The binder covered an arginine- and lysine-rich surface of an MH2 domain-containing protein from Oikopleura dioica, made mostly of loops near the start of the target chain. All structures and binding outcomes described here were computed predictions, not experimental measurements.

Target sequence: MKRRKQRPENIIRHHVDWARVSFYQKKMKRGPDFIARSRSFTIDGMTGPRCTSTRMPLGIRTLGLRGCPDTDRLLETVGHGIVIENKENCVLLRNISPVSVYVKSCQIDSTPIRIPAAHEVDLFFYDEFSRSIAERNTLADLWQLREHCTLFISFGLCWGSSTVQVESVDGLPCWLKLDLQHCWRELNVAVEQAHSQAASLKNEDCDSGSLSDSTELKVF

Starting binder: MKVDFSKYDLEVGDDNEATDDNIVVYLDAYSDEDDDYYPISIWAQKQDEESDLWDVYVFVKNLEGDLVPIEDNTIEEDIDKETAKKIIEKILNN

Backbone model:
Amino acid sequence: MKRRKQRPENIIRHHVDWARVSFYQKKMKRGPDFIARSRSFTIDGMTGPRCTSTRMPLGIRTLGLRGCPDTDRLLETVGHGIVIENKENCVLLRNISPVSVYVKSCQIDSTPIRIPAAHEVDLFFYDEFSRSIAERNTLADLWQLREHCTLFISFGLCWGSSTVQVESVDGLPCWLKLDLQHCWRELNVAVEQAHSQAASLKNEDCDSGSLSDSTELKVF
Amino acid sequence: MKVDFSKYDLEVGDDNEATDDNIVVYLDAYSDEDDDYYPISIWAQKQDEESDLWDVYVFVKNLEGDLVPIEDNTIEEDIDKETAKKIIEKILNN
Repeated sequence: MKRRKQRPENIIRHHVDWARVSFYQKKMKRGPDFIARSRSFTIDGMTGPRCTSTRMPLGIRTLGLRGCPDTDRLLETVGHGIVIENKENCVLLRNISPVSVYVKSCQIDSTPIRIPAAHEVDLFFYDEFSRSIAERNTLADLWQLREHCTLFISFGLCWGSSTVQVESVDGLPCWLKLDLQHCWRELNVAVEQAHSQAASLKNEDCDSGSLSDSTELKVF
Repeated sequence: MKVDFSKYDLEVGDDNEATDDNIVVYLDAYSDEDDDYYPISIWAQKQDEESDLWDVYVFVKNLEGDLVPIEDNTIEEDIDKETAKKIIEKILNN
């Protein structure tokens, strides 16, 4: 009788790779996250269960979508989809879908940008993000950068503009959340360091506050 | 083809989640044949924010975290939330 292999711990639970993709319909998350380990990956509406390779792409069809005409229209809108590439200093999106793709990247613009079919755009710059971290000294300033670590992507439909009815991305029938894991990690380290520095200053103020001696009192 | 849960010893994982729109259970399925564990998640999903109907799907990942394509990941569709919970419990008590 063979011994049972011991349950692997921590082998899959939280792979720390460079990107995490979540798929949504309106406010509802659909299916598990996709974890990007390769430099380049594709998100499409065509790849199904008979994928010939485990390498990629992420096929939206695999995410537990109802079989109905609305789903079929969604998948056709995505088509061949998008390619996302982790370049040395930036994250690139290439639109190979049949429609415009809209992306919100707070580092680039406060509103979604339009990427026409057959076009590509750099969506995020790592060196600029690192510089933004280095320029901020307070916990509150650093925390504002968390919005830069997450990008939002939709196919064919914009949001958050005065000319469109949908104010928030979670009003769209299909959208993606892209979390940049290296950026989240770098920010979390900086936030932790800022928190430790604030705690140290409070302790020093507490210890030295009783030593406030004959310094002239400023009256006002 | 559907996942046959009777072929595996199922161990409930961490980080199970229940929200207004999703119930997610993570499992490790041990296969005697392969002497290995397969991460599985079961997703009970509300069809729409205004719908009382739910669907239940199964997802399988390899040890590297990649989705393993399966031909039919549907466990049940067009059911209410309480029925979806009972289906999940039945799978867990396999």

Acidic residues of the 94-residue binder paired with target R4, K5, R7 and R66, while its aromatic side chains lay over G31, P32, L63 and G64. Each round edited the binder and compared it with the incumbent, the best design so far, which stayed unless outranked.

Round 1 made Y30F+D78I in two binder strands. Y30 had rested against target R4, and D78 had formed a salt bridge with target R66. The variant ranked far worse. It found no reliable pose, perhaps because it lacked a hydroxyl and a negative charge that had suited those arginines.

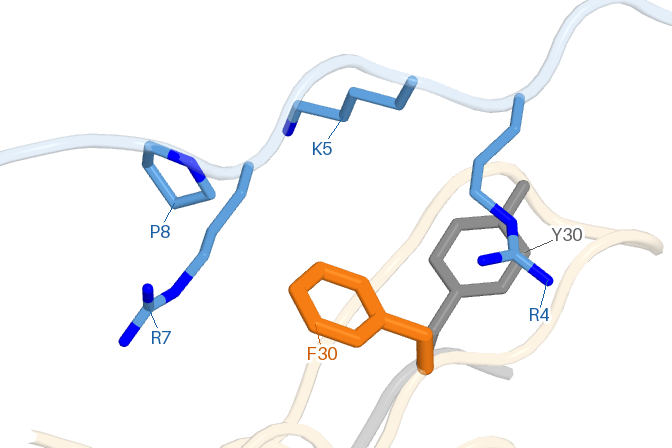
Y30F is overlaid on the earlier pose near target R4, K5, R7 and P8, with the old side chain gray, the new one orange and target residues blue. Only one of the repeated predictions is pictured each time, with dashes for its possible hydrogen bonds; a bond that most other predictions lack is treated as absent in the text.

Round 2 tried Y30F+F59I. The F59 ring had covered target G31, P32, L63 and G64. This pair ranked far worse, again without a trustworthy pose. The shared Y30F came under suspicion, although either partner edit could also have done harm.

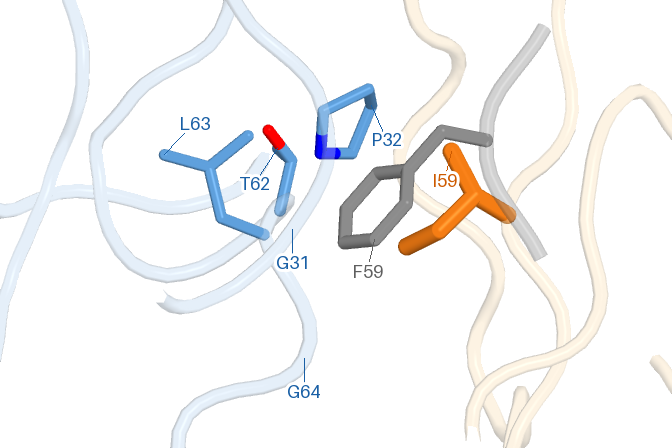
F59I is shown with target G31, P32, L63 and G64.

In round 3, D9Y+N22Y replaced a strand aspartate paired with target R4 and an asparagine hydrogen-bonded to the target K29 backbone. The result ranked far worse. Y9 lay against target K2 and R3, Y22 had no lasting partner, and binder E11 lost its bridges to target R4 and R7. Removing the acid probably loosened this whole basic segment.

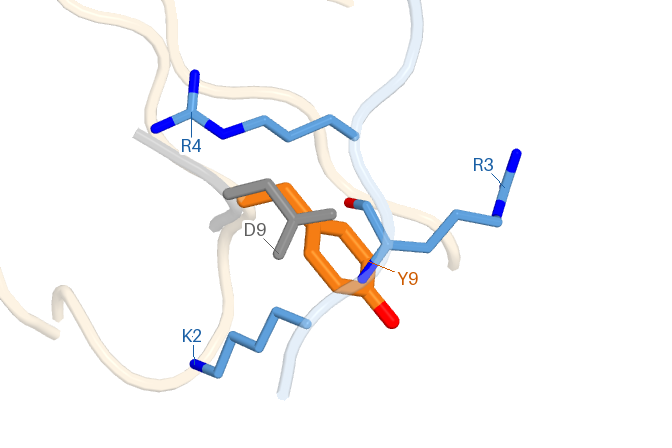
D9Y appears beside target K2, R3 and R4.

Round 4 introduced D48F+N73T in binder loops. D48 had grazed target M28 and R30, and N73 had grazed T62 and G64. The design ranked worse. F48 stayed peripheral, T73 lost touch, and nearby hydrogen bonds rearranged. The added ring apparently found nothing to bury itself against.

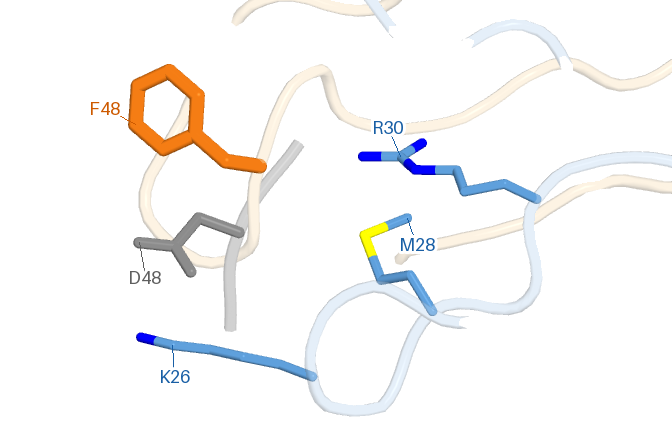
D48F is drawn with target K26, M28 and R30.

Round 5 combined D35Q+Q45E+D48E. Binder D35 had hydrogen-bonded to the target K5 backbone, and strand residue Q45 to that of G31 while leaning on R30, which D48 only skirted. The combination ranked worse. E45 gained a salt bridge with target R30, but Q35 only brushed K5 and binder E11 let go of target R7. The new charge pair seemingly did not repay those losses.

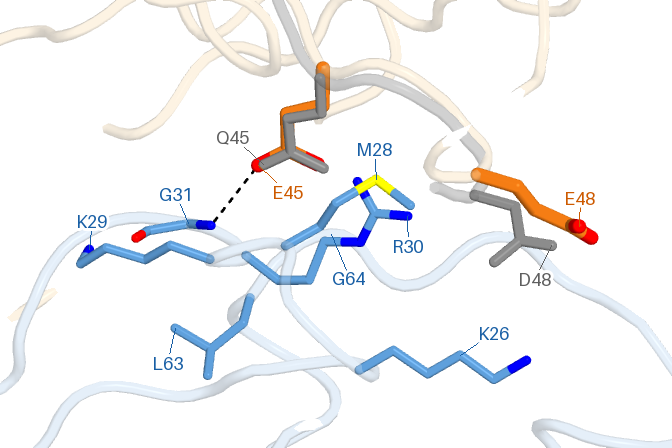
Q45E and D48E are shown near target M28, R30 and G31.

The loop edits of round 6 were E49G+P69I+I70M. E49 had lain along target K27 and M28, P69 against P49, and I70 at its fringe. The variant ranked worse. I69 also reached target M56 and M70 remained marginal, but G49 made no stable contact and binder Q47 lost its backbone bond to target R30. Glycine may have left that loop too flexible.

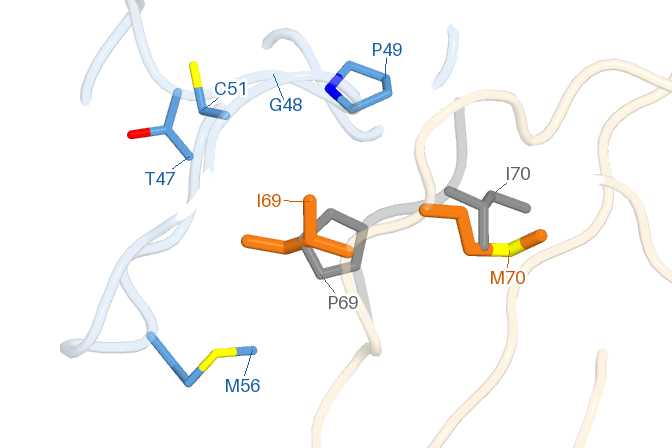
P69I and I70M sit near target P49, C51 and M56.

Round 7 tested Q45I+L63E+I70V, changing the glutamine bonded to target G31 and loop residues that skimmed target I11 and P49. This variant ranked far worse. I45 still met target R30, but its hydrocarbon side chain could not hydrogen-bond to G31, a plausible cause. Binder E63 and V70 also lost contact.

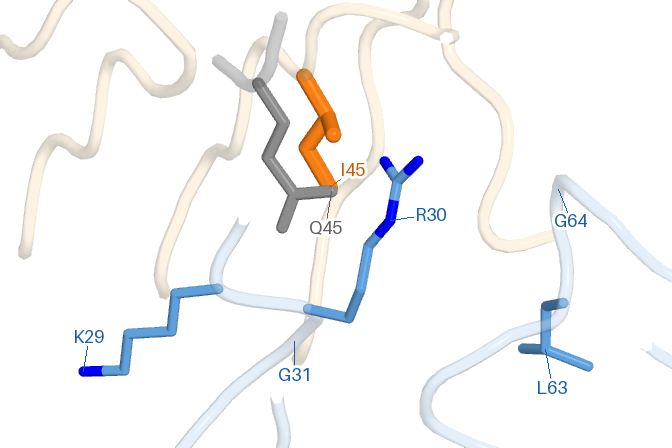
Q45I is shown among target K29, R30 and G31.

Round 8 applied N22L+P69L to residues that had contacted target K29 and P49. The ranking was about the same. L22 had no regular partner and L69 moved onto target T62. Binder Q45 traded its bond to target G31 for bonds to K29 and R30, while binder E64 lost one to target R37, so gains and losses may have cancelled.

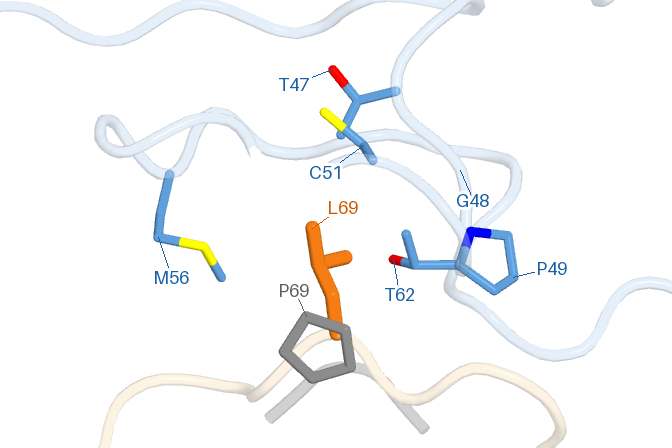
P69L is drawn with target P49, M56 and T62.

In round 9, F59E+I70V altered the ring over target P32 and L63 and the isoleucine near target P49. The design ranked far worse. It adopted a different pose, with E59 unengaged and V70 beside target K177 and F220. A carboxylate was probably ill suited to the largely nonpolar patch, though I70V had now appeared in both this setback and that of round 7.

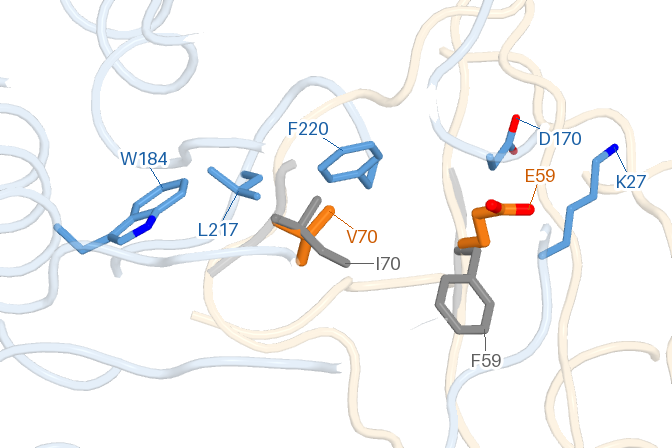
F59E and I70V are shown with the old binder laid onto the new pose, near target K27, W184 and F220.

Round 10 made D48E+E64N+L67I in loops bordering target R30, R37 and P32, respectively. It ranked roughly level with the incumbent. E48 stayed marginal, N64 kept the backbone bond to target R37, and I67 still touched P32. These conservative changes apparently preserved what mattered.

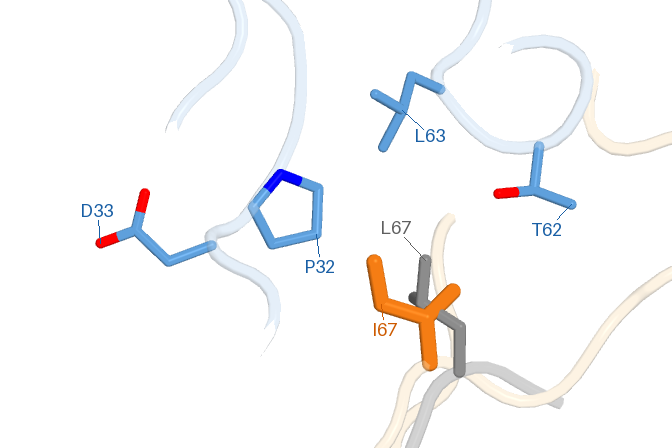
L67I appears beside target P32, D33 and L63.

Round 11 paired N22L+D32E, replacing the asparagine bonded to target K29 and a loop aspartate at the edge of target R4. The pair ranked better and became the incumbent. Neither new residue held a consistent contact, but binder Q45 again switched to target K29 and R30 and touched M28. N22L probably allowed that switch, yet round 8 had shown it without improvement, so the contacts did not fully explain the gain.

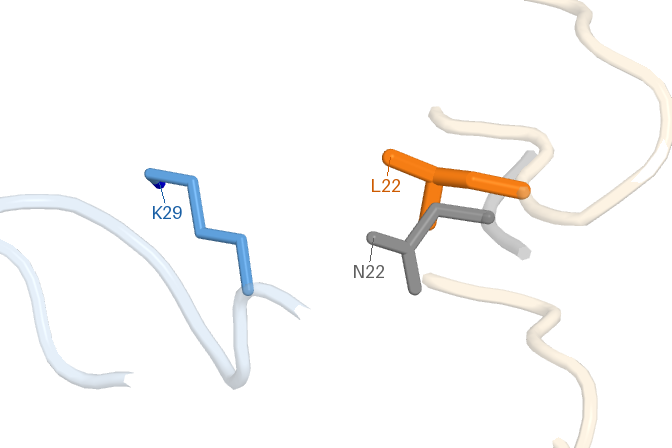
N22L is shown next to target K29.

Round 12 brought D9S+E49I to the residues facing target R4 and target K27 and M28. The outcome ranked far worse. I49 kept its neighbors, but S9 disengaged and binder D35, D36 and Y37 all lost their hold on target K5. As in round 3, replacing D9 seemed to unsettle the basic segment.

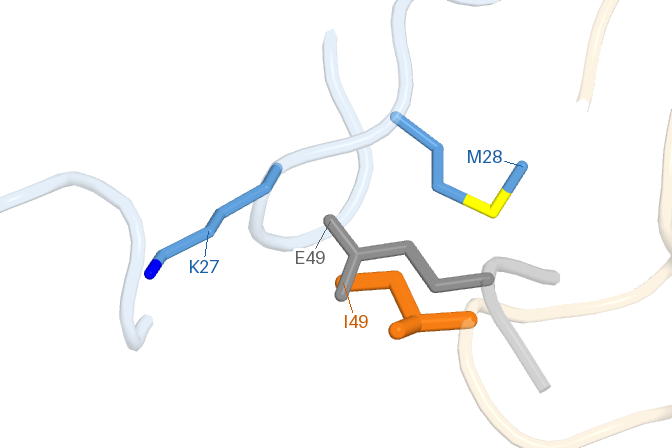
E49I lies beside target K27 and M28.

Round 13 tried E49S+P69F. E49 had flanked target K27 and M28, and in this incumbent P69 nestled among target G48, P49, M56 and T62. The variant ranked worse. S49 scarcely reached M28, while F69 met T47, G48 and T62 but left P49 and M56. Serine may have been too short, or phenylalanine too bulky.

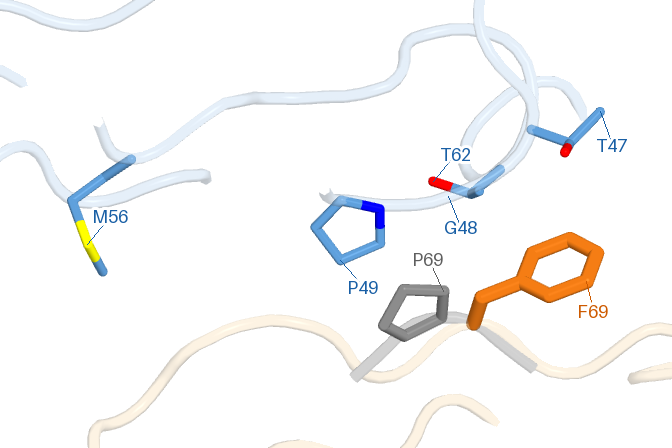
P69F is shown among target T47, G48, P49, M56 and T62.

Round 14 changed two binder strands with S41H+Y57F+F59H. S41 had just reached target P32, Y57 had hydrogen-bonded to the target G64 backbone, and F59 had spanned G31, P32, L63 and G64. These edits ranked better and were carried forward. The pose shifted: H41 settled on P32, F57 stayed against G64, and H59 hydrogen-bonded to T62. Binder D15 and E17 gained salt bridges with target R20 and K29, although E17 also approached the like-charged target D33 and binder Q45 gave up its recent contacts. Unlike isoleucine or glutamate, histidine at 59 offered both a flat ring and hydrogen bonding, which may have helped, but no edit was isolated.

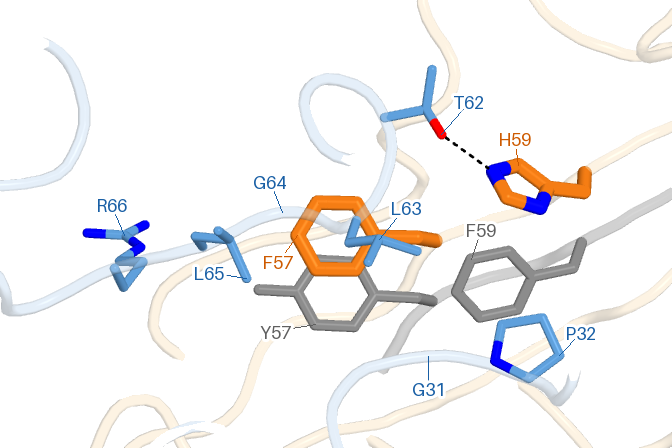
F59H and Y57F are drawn with target P32, T62, L63 and G64.

Round 15 made L27I+D80S at a strand and a loop position, neither in regular contact with the target. The design ranked better, and both edits joined the incumbent. The new residues also stayed off the interface, so contacts offered no explanation. Isoleucine's preference for strands might have steadied the binder.

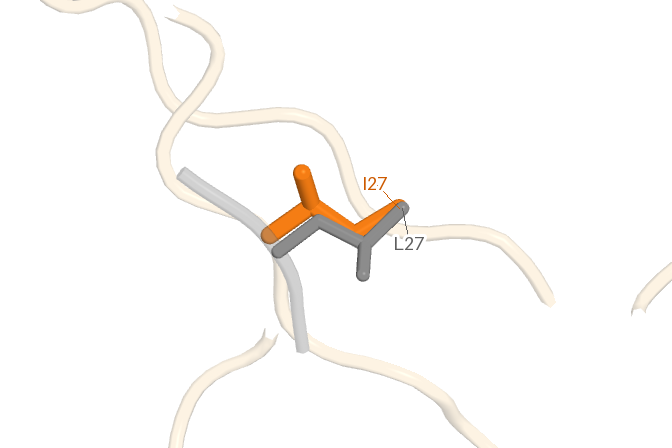
L27I is shown with no target residue close enough to draw.

In round 16, F57Y+P69F changed residues then resting on target G64 and T52. This ranked worse. Y57 recovered its hydrogen bond to G64, and F69 lay against target P49. P69F had also accompanied the decline in round 13, suggesting that a large ring fitted this loop poorly.

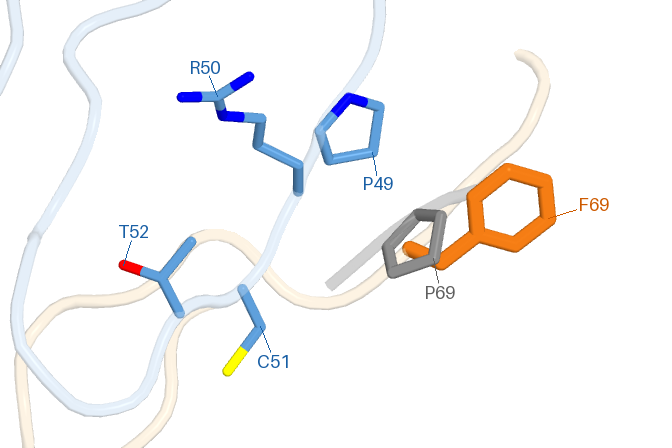
P69F appears near target P49, R50, C51 and T52.

Round 17 tested Y37F+E64R. Strand residue Y37 had hydrogen-bonded to the target K5 backbone and lain along Q6 and R7, while E64 had brushed target M56. The ranking hardly moved. F37 lost the bond but extended to target P8 and I11, and R64 made a backbone bond to target S38. The new contacts may have offset the loss.

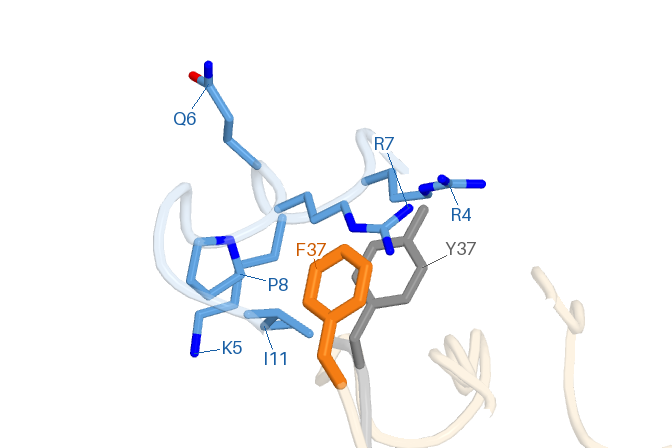
Y37F is shown along target K5, Q6, R7, P8 and I11.

Round 18 combined Y37D+D55K, replacing that same tyrosine and a strand aspartate bridged to target R66. The variant ranked far worse. No dependable pose emerged. Losing the ring and placing a positive charge opposite an arginine were both plausible causes.

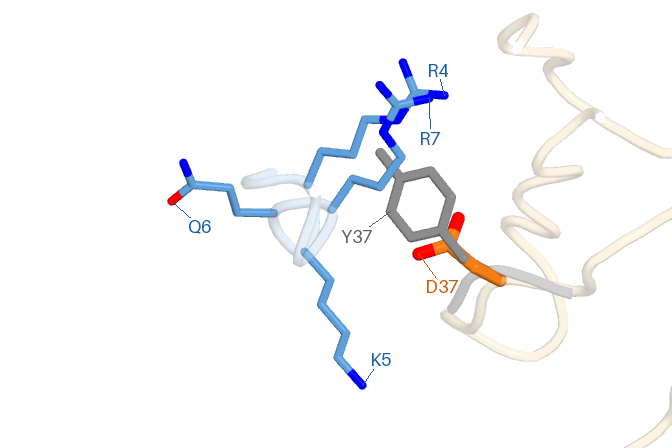
Y37D is overlaid on the earlier pose beside target R4, K5, Q6 and R7.

The best design overall came from round 15 and carried N22L+L27I+D32E+S41H+Y57F+F59H+D80S. It ranked far better than the start, with a confidently predicted interface.

Final binder: MKVDFSKYDLEVGDDNEATDDLIVVYIDAYSEEDDDYYPIHIWAQKQDEESDLWDVFVHVKNLEGDLVPIEDNTIEEDISKETAKKIIEKILNN

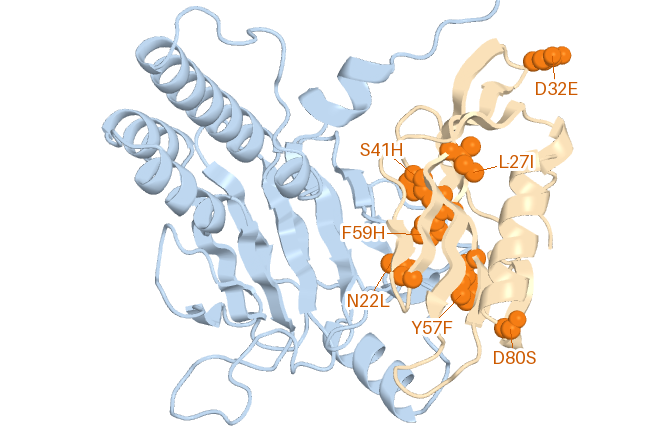
The final complex shows the target in pale blue and the binder in pale orange, with side chains that differ from the start as orange spheres.

The predictions favored acids opposite the target's basic residues: binder D9, E11 and D28 at R4 and R7, D36 at K5, and D55 and D78 at R66, with D14, D15 and E17 reaching R13, R20 and K29. Along the target's R4 to R7 segment, they favored tyrosine at binder position 30 and an aromatic ring at 37. Over target P32 and T62 to G64, the preferred binder presented the rings of H41, W43, F57 and H59, with Q45 hydrogen-bonding to the exposed target backbone.

Because edits always came in groups, the cautions remained inferences. The predictions disfavored removing the binder's acids at 9, 55 or 78, replacing Q45 or E49, putting isoleucine or glutamate at 59, placing phenylalanine at 69, and shortening I70 to valine.